# Substitutions in a nanobody against Globin-1

An arginine stands on one helix of Globin-1 from *Cacopsylla melanoneura*, next to a histidine and about a turn from a lysine. It belongs to the target surface considered here, and the binder is a nanobody. Every structure and every verdict on binding comes from computation, not measurement.

Target, possibly one domain of the protein: MDITTSYEKQVQDISDDRLEAVVQSIDVVKRDIDGFGAEIFTTLFKEHPEYLSLFTRLRDIPRDQLEDNIHFKRHAKSVVTAVAHTVTNLRNSSLVLPELERLGVEHLRRKVQPEQFTAVNGVILKVISGKVSDPEILATWKEILNIISNFIASSPGWFNKLEPIYPLLQGGPINWKLYIVAVGRKNCLSG

Starting nanobody: QVQLVESGGGLVQAGGSLRLSCAASGRISSDGTSGWFRQAPGKEREFVAAIELSDGSTYYADSVKGRFTISRDNAKNTVYLQMNSLKPEDTAVYYCAAILFAPPLPDEPDFYTYWGQGTQVTVSS

The predicted pose of the binder on its target:
Amino acid sequence: MDITTSYEKQVQDISDDRLEAVVQSIDVVKRDIDGFGAEIFTTLFKEHPEYLSLFTRLRDIPRDQLEDNIHFKRHAKSVVTAVAHTVTNLRNSSLVLPELERLGVEHLRRKVQPEQFTAVNGVILKVISGKVSDPEILATWKEILNIISNFIASSPGWFNKLEPIYPLLQGGPINWKLYIVAVGRKNCLSG
Amino acid sequence: QVQLVESGGGLVQAGGSLRLSCAASGRISSDGTSGWFRQAPGKEREFVAAIELSDGSTYYADSVKGRFTISRDNAKNTVYLQMNSLKPEDTAVYYCAAILFAPPLPDEPDFYTYWGQGTQVTVSS
Repeated sequence: MDITTSYEKQVQDISDDRLEAVVQSIDVVKRDIDGFGAEIFTTLFKEHPEYLSLFTRLRDIPRDQLEDNIHFKRHAKSVVTAVAHTVTNLRNSSLVLPELERLGVEHLRRKVQPEQFTAVNGVILKVISGKVSDPEILATWKEILNIISNFIASSPGWFNKLEPIYPLLQGGPINWKLYIVAVGRKNCLSG
Repeated sequence: QVQLVESGGGLVQAGGSLRLSCAASGRISSDGTSGWFRQAPGKEREFVAAIELSDGSTYYADSVKGRFTISRDNAKNTVYLQMNSLKPEDTAVYYCAAILFAPPLPDEPDFYTYWGQGTQVTVSS
């Protein structure tokens, strides 16, 4: 079963009532996008301090100055708004799946591995659980975040082993996005 | 689902001004971002400007900063690029682009989902 069909089947298994409850809970997140995003990234860097090196504009900033840094704030806003958009449009796979693939590829181009990119989803759920108390809504959030992270981790661009061969086989210019993914997987998985 | 149509391009002398418009048919989320990119013949597409629809934050390429202004009119569902002090180096096809959330990098074209077909701007000396 391909990753698009797998995504669509998993989303179909979420009832309309459960999805609507999650979508309504997004209003809590949107009331303080900056605060929610800051909590996600401070929690991420607390649990994974080595991930800071992946942010070229943040890795030299003292840890006690990160939350006030403009690039920190921009990335935090991007994560929150992307999650809110994706969850709101979860059933519209033709809209959200290309966006998720673009996000994954651009992060891999910057040497972020699939496991590192998707680790933020566990942190997102943790931060949501401090804002939303209904355990059934939280369970649905967990299902949705798993569906999203499984799609990103299974994306063809993340598992392609033919990085410099693809352009030659197709007669086109080298696709630097595929090259970064293939090289990054080899070099980063040894840790 | 969202269609973008650029207008306002044309021929102008160096030092002149043009105002480009990007009309959206369909709803761009209040969390979305609209941008302008340009491509000169034989060159790669390059970032010009972007505006975040949630708070109006703007971003500009160094080559246009101080000369170009991006703005929006929510009532018309339209984004504008005011181009002043035009130079022959500004000659390009200008493309409007949009995405329905805040991209991690507003100057990276690969994040943008929707693209217009472009409008030609030609600056003569």

Numbering is sequential along each chain, with no antibody scheme. Each round changes one residue in the working design, the best so far.

## Round 1: Y112S

Problem. The starting nanobody cannot be placed reliably on the target, so its CDR3 residue Y112 has no known partners. What does a small serine do here?

Solution. It is predicted to be harmful. The placement stays uncertain, so no contact explains the result.

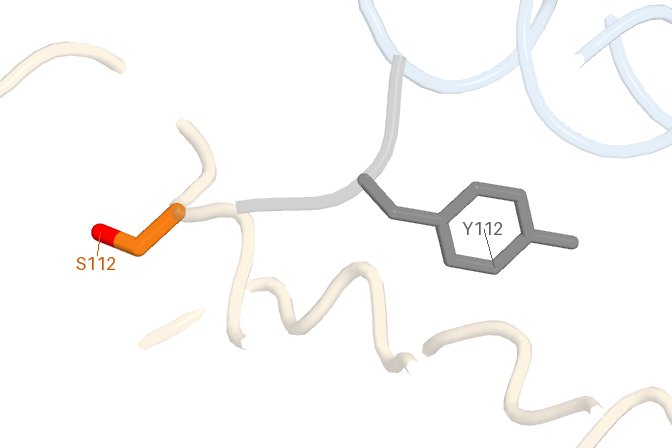
Y112S, with the old binder laid onto the new pose and no target residue close enough to draw; close-ups show old side chains gray, new ones orange and target residues blue. In every panel, a dashed line is a polar contact in that particular model; the text goes by what most predictions agree on, which may be fewer bonds.

## Round 2: L100T

Problem. The binder's L100, in CDR3, also lacks assignable contacts. How does the shorter, polar threonine fare?

Solution. The variant is predicted to bind more weakly. With neither complex dependably modelled, the cause is unclear.

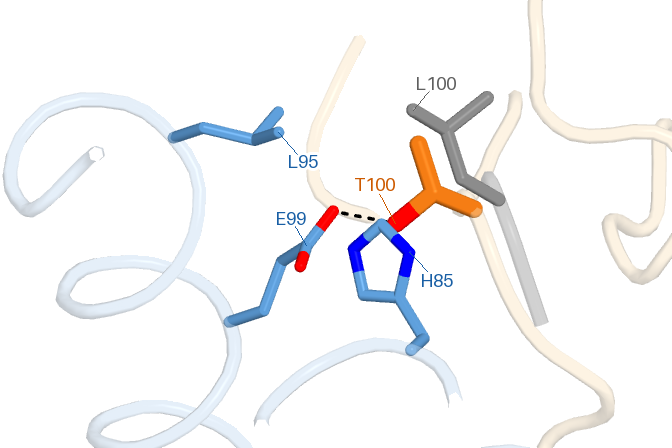
L100T with target H85, L95 and E99.

## Round 3: P103Q

Problem. Glutamine replaces the binder's P103, a CDR3 proline with no established partners yet. What follows?

Solution. Binding is predicted to be impaired, again without a trustworthy structure. Losing the proline ring may loosen the loop.

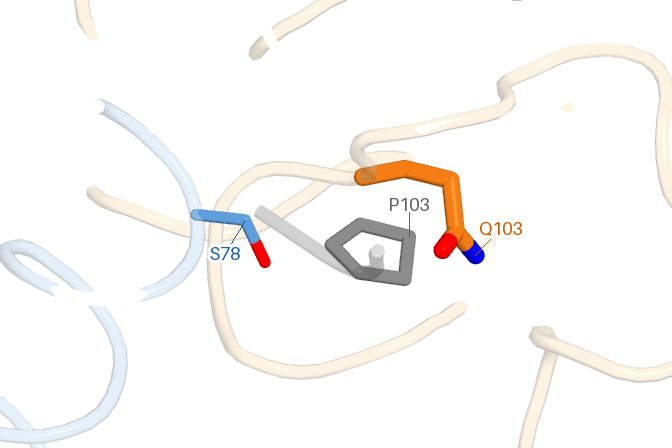
P103Q with target S78.

## Round 4: P106V

Problem. Another CDR3 proline with unknown contacts, P106, becomes valine. How does the binder respond?

Solution. The substitution is predicted to be helpful and enters the working design. A credible complex emerges, with V106 against target R74. The long arginine side chain offers a plausible resting place for a small nonpolar group, though that contact alone may not explain the gain.

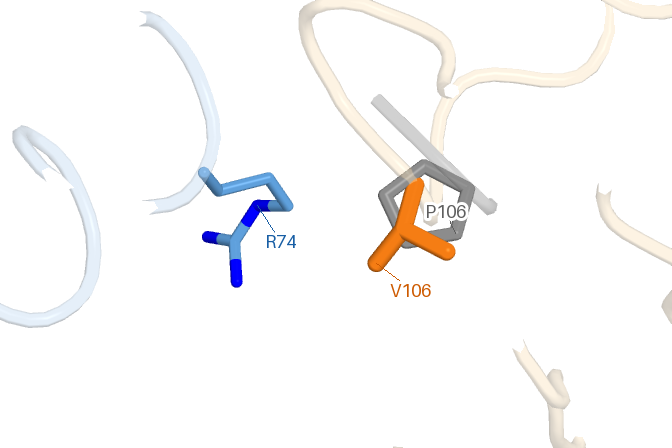
P106V with target R74.

## Round 5: P104L

Problem. The binder's P104, in CDR3, nestles against target H75, S78 and L103. What happens with leucine?

Solution. Leucine is predicted to be severely damaging, and the binder loses its defined position. The spot probably suits a compact ring that also restrains the backbone.

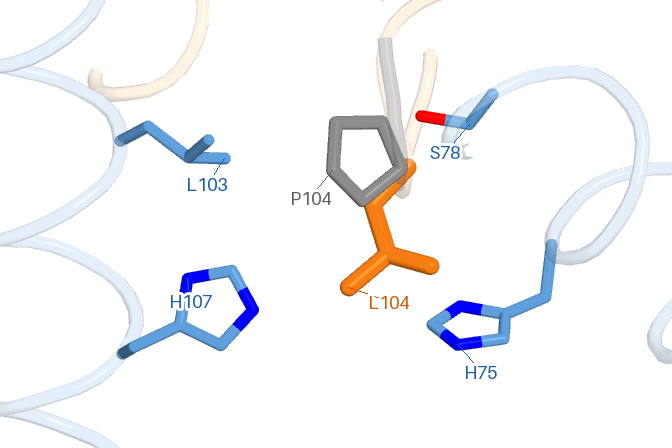
P104L with target H75, S78, L103 and H107.

## Round 6: D55Q

Problem. In CDR2, the binder's D55 forms a salt bridge with target K77. How does neutral glutamine compare?

Solution. Weaker binding is predicted, and the docking becomes unreliable. Glutamine can hydrogen-bond but lacks the negative charge that the lysine likely favors.

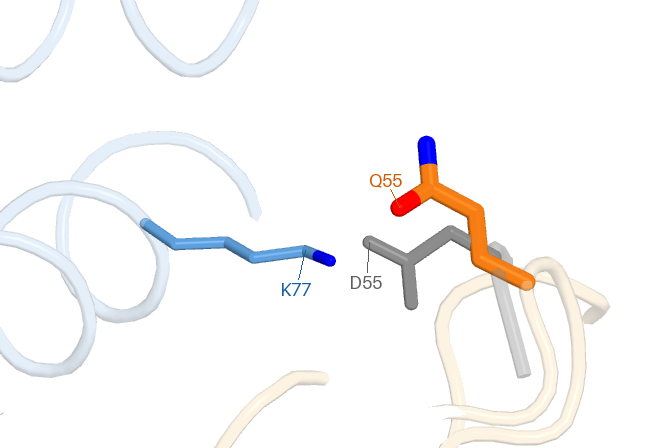
D55Q with target K77.

## Round 7: D55W

Problem. The same aspartate, still paired with target K77, becomes tryptophan. What does a broad aromatic ring do?

Solution. This too is predicted to be harmful, leaving no dependable complex. Two very different neutral replacements point to the lost charge as the common cause.

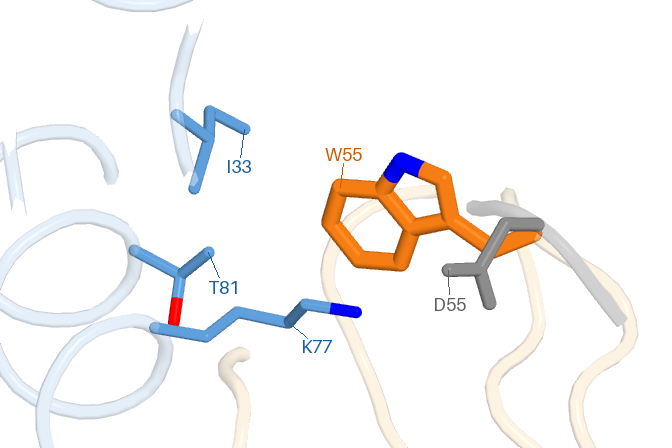
D55W with target I33, K77 and T81.

## Round 8: L100N

Problem. In the working design, the binder's L100 leans on target H85. What is the effect of asparagine?

Solution. The variant is predicted to bind more tightly and becomes the working design. N100 keeps the H85 contact and adds a hydrogen bond to target E99, which likely accounts for the gain. Threonine, tried before P106V, is also polar but may lack the reach or geometry.

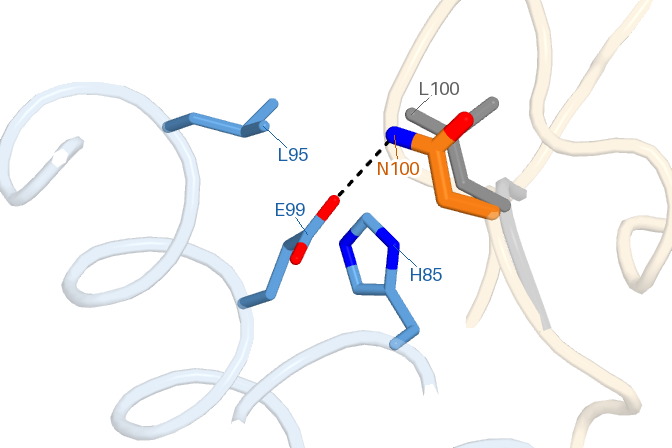
L100N with target H85, L95 and E99.

## Round 9: D31N

Problem. The binder's D31, in CDR1, makes a salt bridge with target K30 and touches T81. Asparagine has nearly the same shape but no charge. What results?

Solution. It is predicted to impair binding greatly, and no reliable placement remains. Since the shape hardly changes, the charge pairing with K30 is the probable loss.

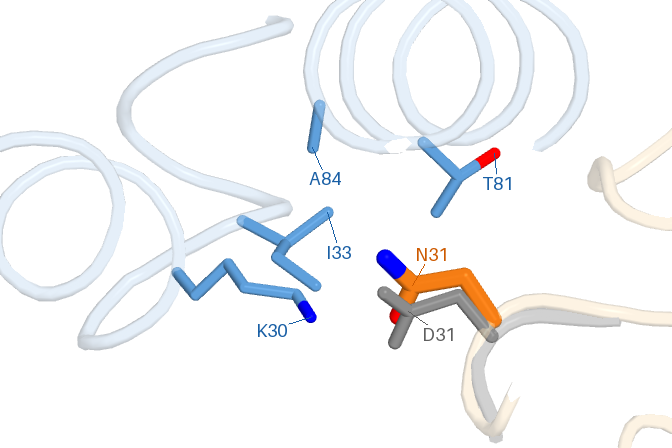
D31N laid onto the earlier design's pose, with target K30, I33, T81 and A84.

## Round 10: D110G

Problem. The binder's D110, in CDR3, forms a salt bridge with target R109 and a backbone hydrogen bond to R102, and lies against the like-charged E106. What happens when glycine removes its side chain?

Solution. The substitution is predicted to be highly advantageous and joins the working design. G110 keeps only the backbone bond to R102. Elsewhere, binder D107 gains a salt bridge with target R57, and binder Y112 a backbone hydrogen bond to R102. Relief from repulsion by E106, perhaps with a more pliable loop, seems to outweigh the lost R109 bridge.

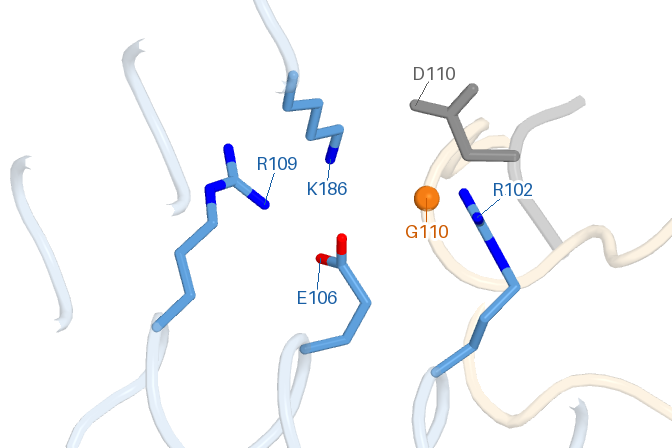
D110G with target R102, E106, R109 and K186.

## Round 11: D31W

Problem. Binder D31 still pairs with target K30 and rests on T81. How does tryptophan perform?

Solution. Tryptophan is predicted to be damaging. It spreads across target K30, I33, T81, A84 and H85, but the salt bridge is gone. In CDR3, Y112 loses its bond to target R102, while T113 leaves target E99 and E108 moves away from the like-charged E106. As with asparagine, the missing charge is the likely problem, and broader contact does not compensate.

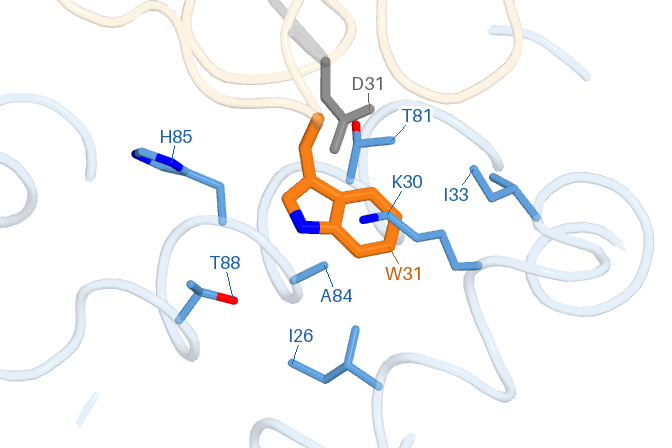
D31W with target K30, I33, T81, A84 and H85.

## Round 12: V106P

Problem. Binder V106 sits against target R74. What does restoring the original proline do at this stage?

Solution. The reversal is predicted to be harmless, with about the same result, and the working design keeps valine. P106 touches R74 too. Valine's earlier advantage apparently depends on context and fades once N100 and G110 are present.

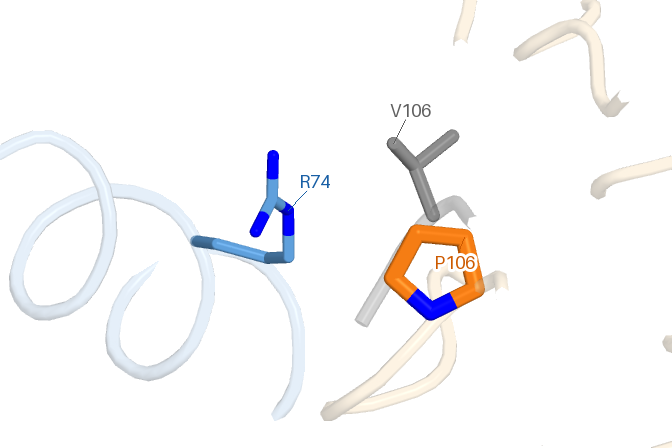
V106P with target R74.

## Round 13: P104S

Problem. Binder P104, lodged against target H75, S78 and L103, becomes serine. How does a small polar residue fare?

Solution. The variant is predicted to bind more weakly. S104 hydrogen-bonds to H75 and S78 but leaves L103, and binder Y114 gains hydrogen bonds to target E99 and the L95 backbone. Meanwhile, the binder's D55 and D107 lose their salt bridges, and V106 comes off target R74. Together with the leucine result, this suggests that proline holds a loop shape on which other contacts depend.

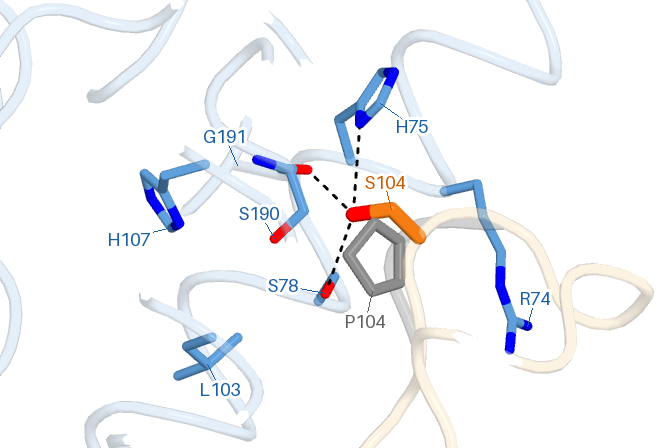
P104S with target R74, H75, S78, L103 and H107.

## Round 14: P103E

Problem. Binder P103 now rests on target R74 and hydrogen-bonds to it through the backbone. What does glutamate do beside this arginine?

Solution. It is predicted to be very harmful, and the complex is no longer well defined. Glutamine also does worse here, so the proline's shape and rigidity probably matter more than a potential charge pair.

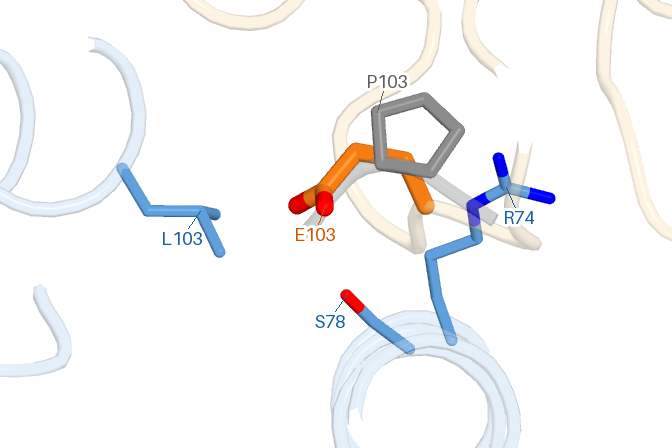
P103E laid onto the earlier design's pose, with target R74, S78 and L103.

## Round 15: N100L

Problem. Binder N100 touches target H85 and hydrogen-bonds to E99. What does returning to leucine do?

Solution. The reversal is predicted to impair binding. L100 retains H85 but cannot bond to E99, and binder E52 gains packing against target R74. The comparison agrees with round 8 and supports a role for the hydrogen bond.

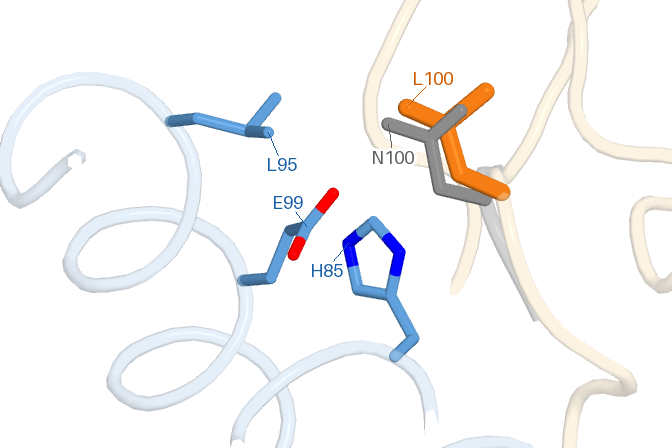
N100L with target H85, L95 and E99.

## Round 16: A102S

Problem. The binder's A102, in CDR3, fits against target K77 and S78, with backbone hydrogen bonds to S78 and T81. What does serine's added hydroxyl change?

Solution. Serine is predicted to be damaging. The backbone bonds survive, but the packing against K77 and S78 disappears, as does binder D31's contact with T81. A plain methyl group seems to suit this close approach better.

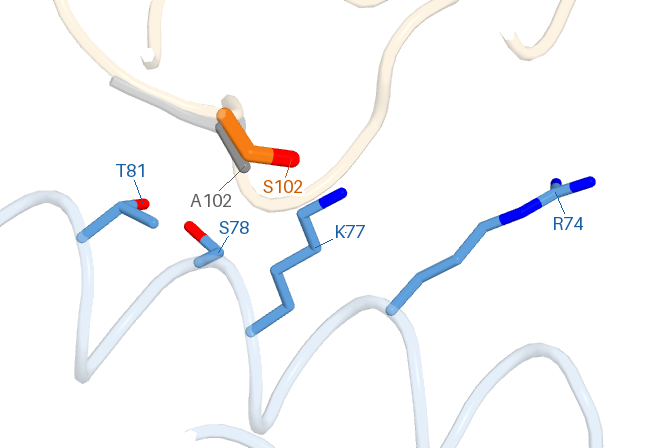
A102S with target R74, K77, S78 and T81.

## Round 17: F101N

Problem. The binder's F101, in CDR3, lies among target T81, A82, H85, E99 and L103. How does asparagine compare?

Solution. Much weaker binding is predicted, with no credible docking. The ring probably anchors the loop between target helices, in a space that a small polar amide cannot fill.

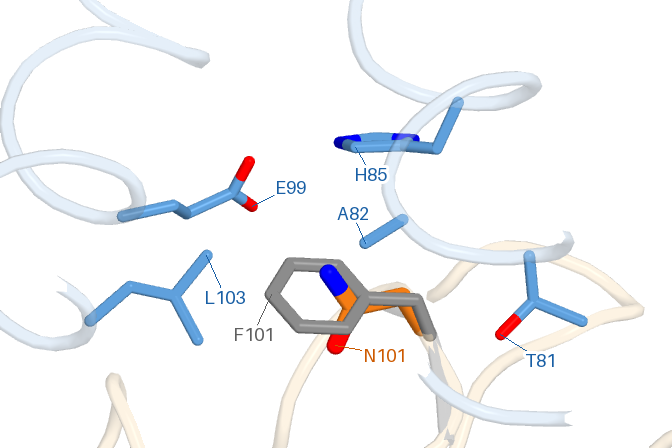
F101N laid onto the earlier design's pose, with target T81, A82, H85, E99 and L103.

## Round 18: D107M

Problem. The binder's D107, in CDR3, forms a salt bridge with R57 in a target loop. What follows from methionine?

Solution. The substitution is predicted to be highly damaging, and the binder's placement becomes uncertain. Methionine offers the arginine no countercharge, which likely explains the loss.

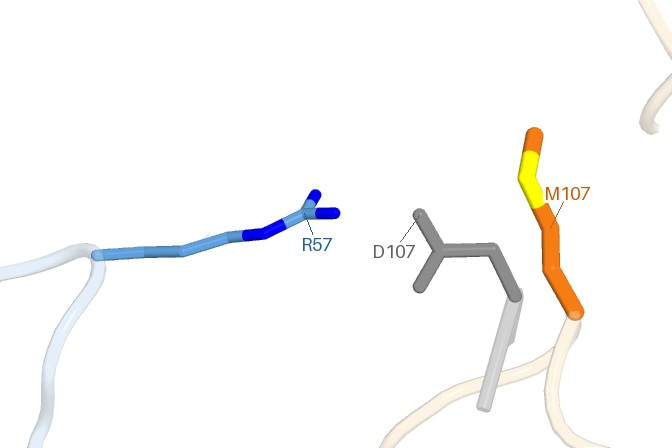
D107M with target R57.

## The final design

The best design carries L100N, P106V and D110G. It is predicted to bind far more tightly than the start, although confidence in its modelled interface is only moderate.

Final nanobody: QVQLVESGGGLVQAGGSLRLSCAASGRISSDGTSGWFRQAPGKEREFVAAIELSDGSTYYADSVKGRFTISRDNAKNTVYLQMNSLKPEDTAVYYCAAINFAPPLVDEPGFYTYWGQGTQVTVSS

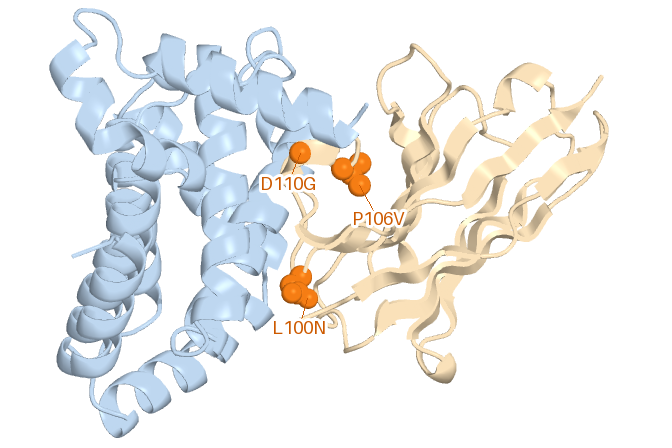
The final complex, with the target pale blue, the binder pale orange and side chains that differ from the start as orange spheres.

## What this target wants

The predictions favor a shape-matched CDR3 supported by well-placed acids. The binder's core is an aromatic ring at 101, an alanine methyl at 102, and prolines at 103 and 104, together covering the target helix from R74 to H85 and reaching L103. Position 100 favors asparagine, which hydrogen-bonds to target E99. At 106, valine and proline serve about equally in the final context.

Binder positions 31, 55 and 107 favor aspartate, facing target K30, K77 and R57 respectively. At 110, beside target E106, glycine is strongly preferred to aspartate. The model also pairs binder E52 with target R74, and binder E108 with target R109 and R110, but no round tests these residues.

The predictions argue against neutralizing the three paired aspartates, replacing the core with polar or bulkier residues, and keeping an acid at 110. Extra contacts alone are a poor guide: both W31 and S104 make new ones, yet both are predicted to weaken binding.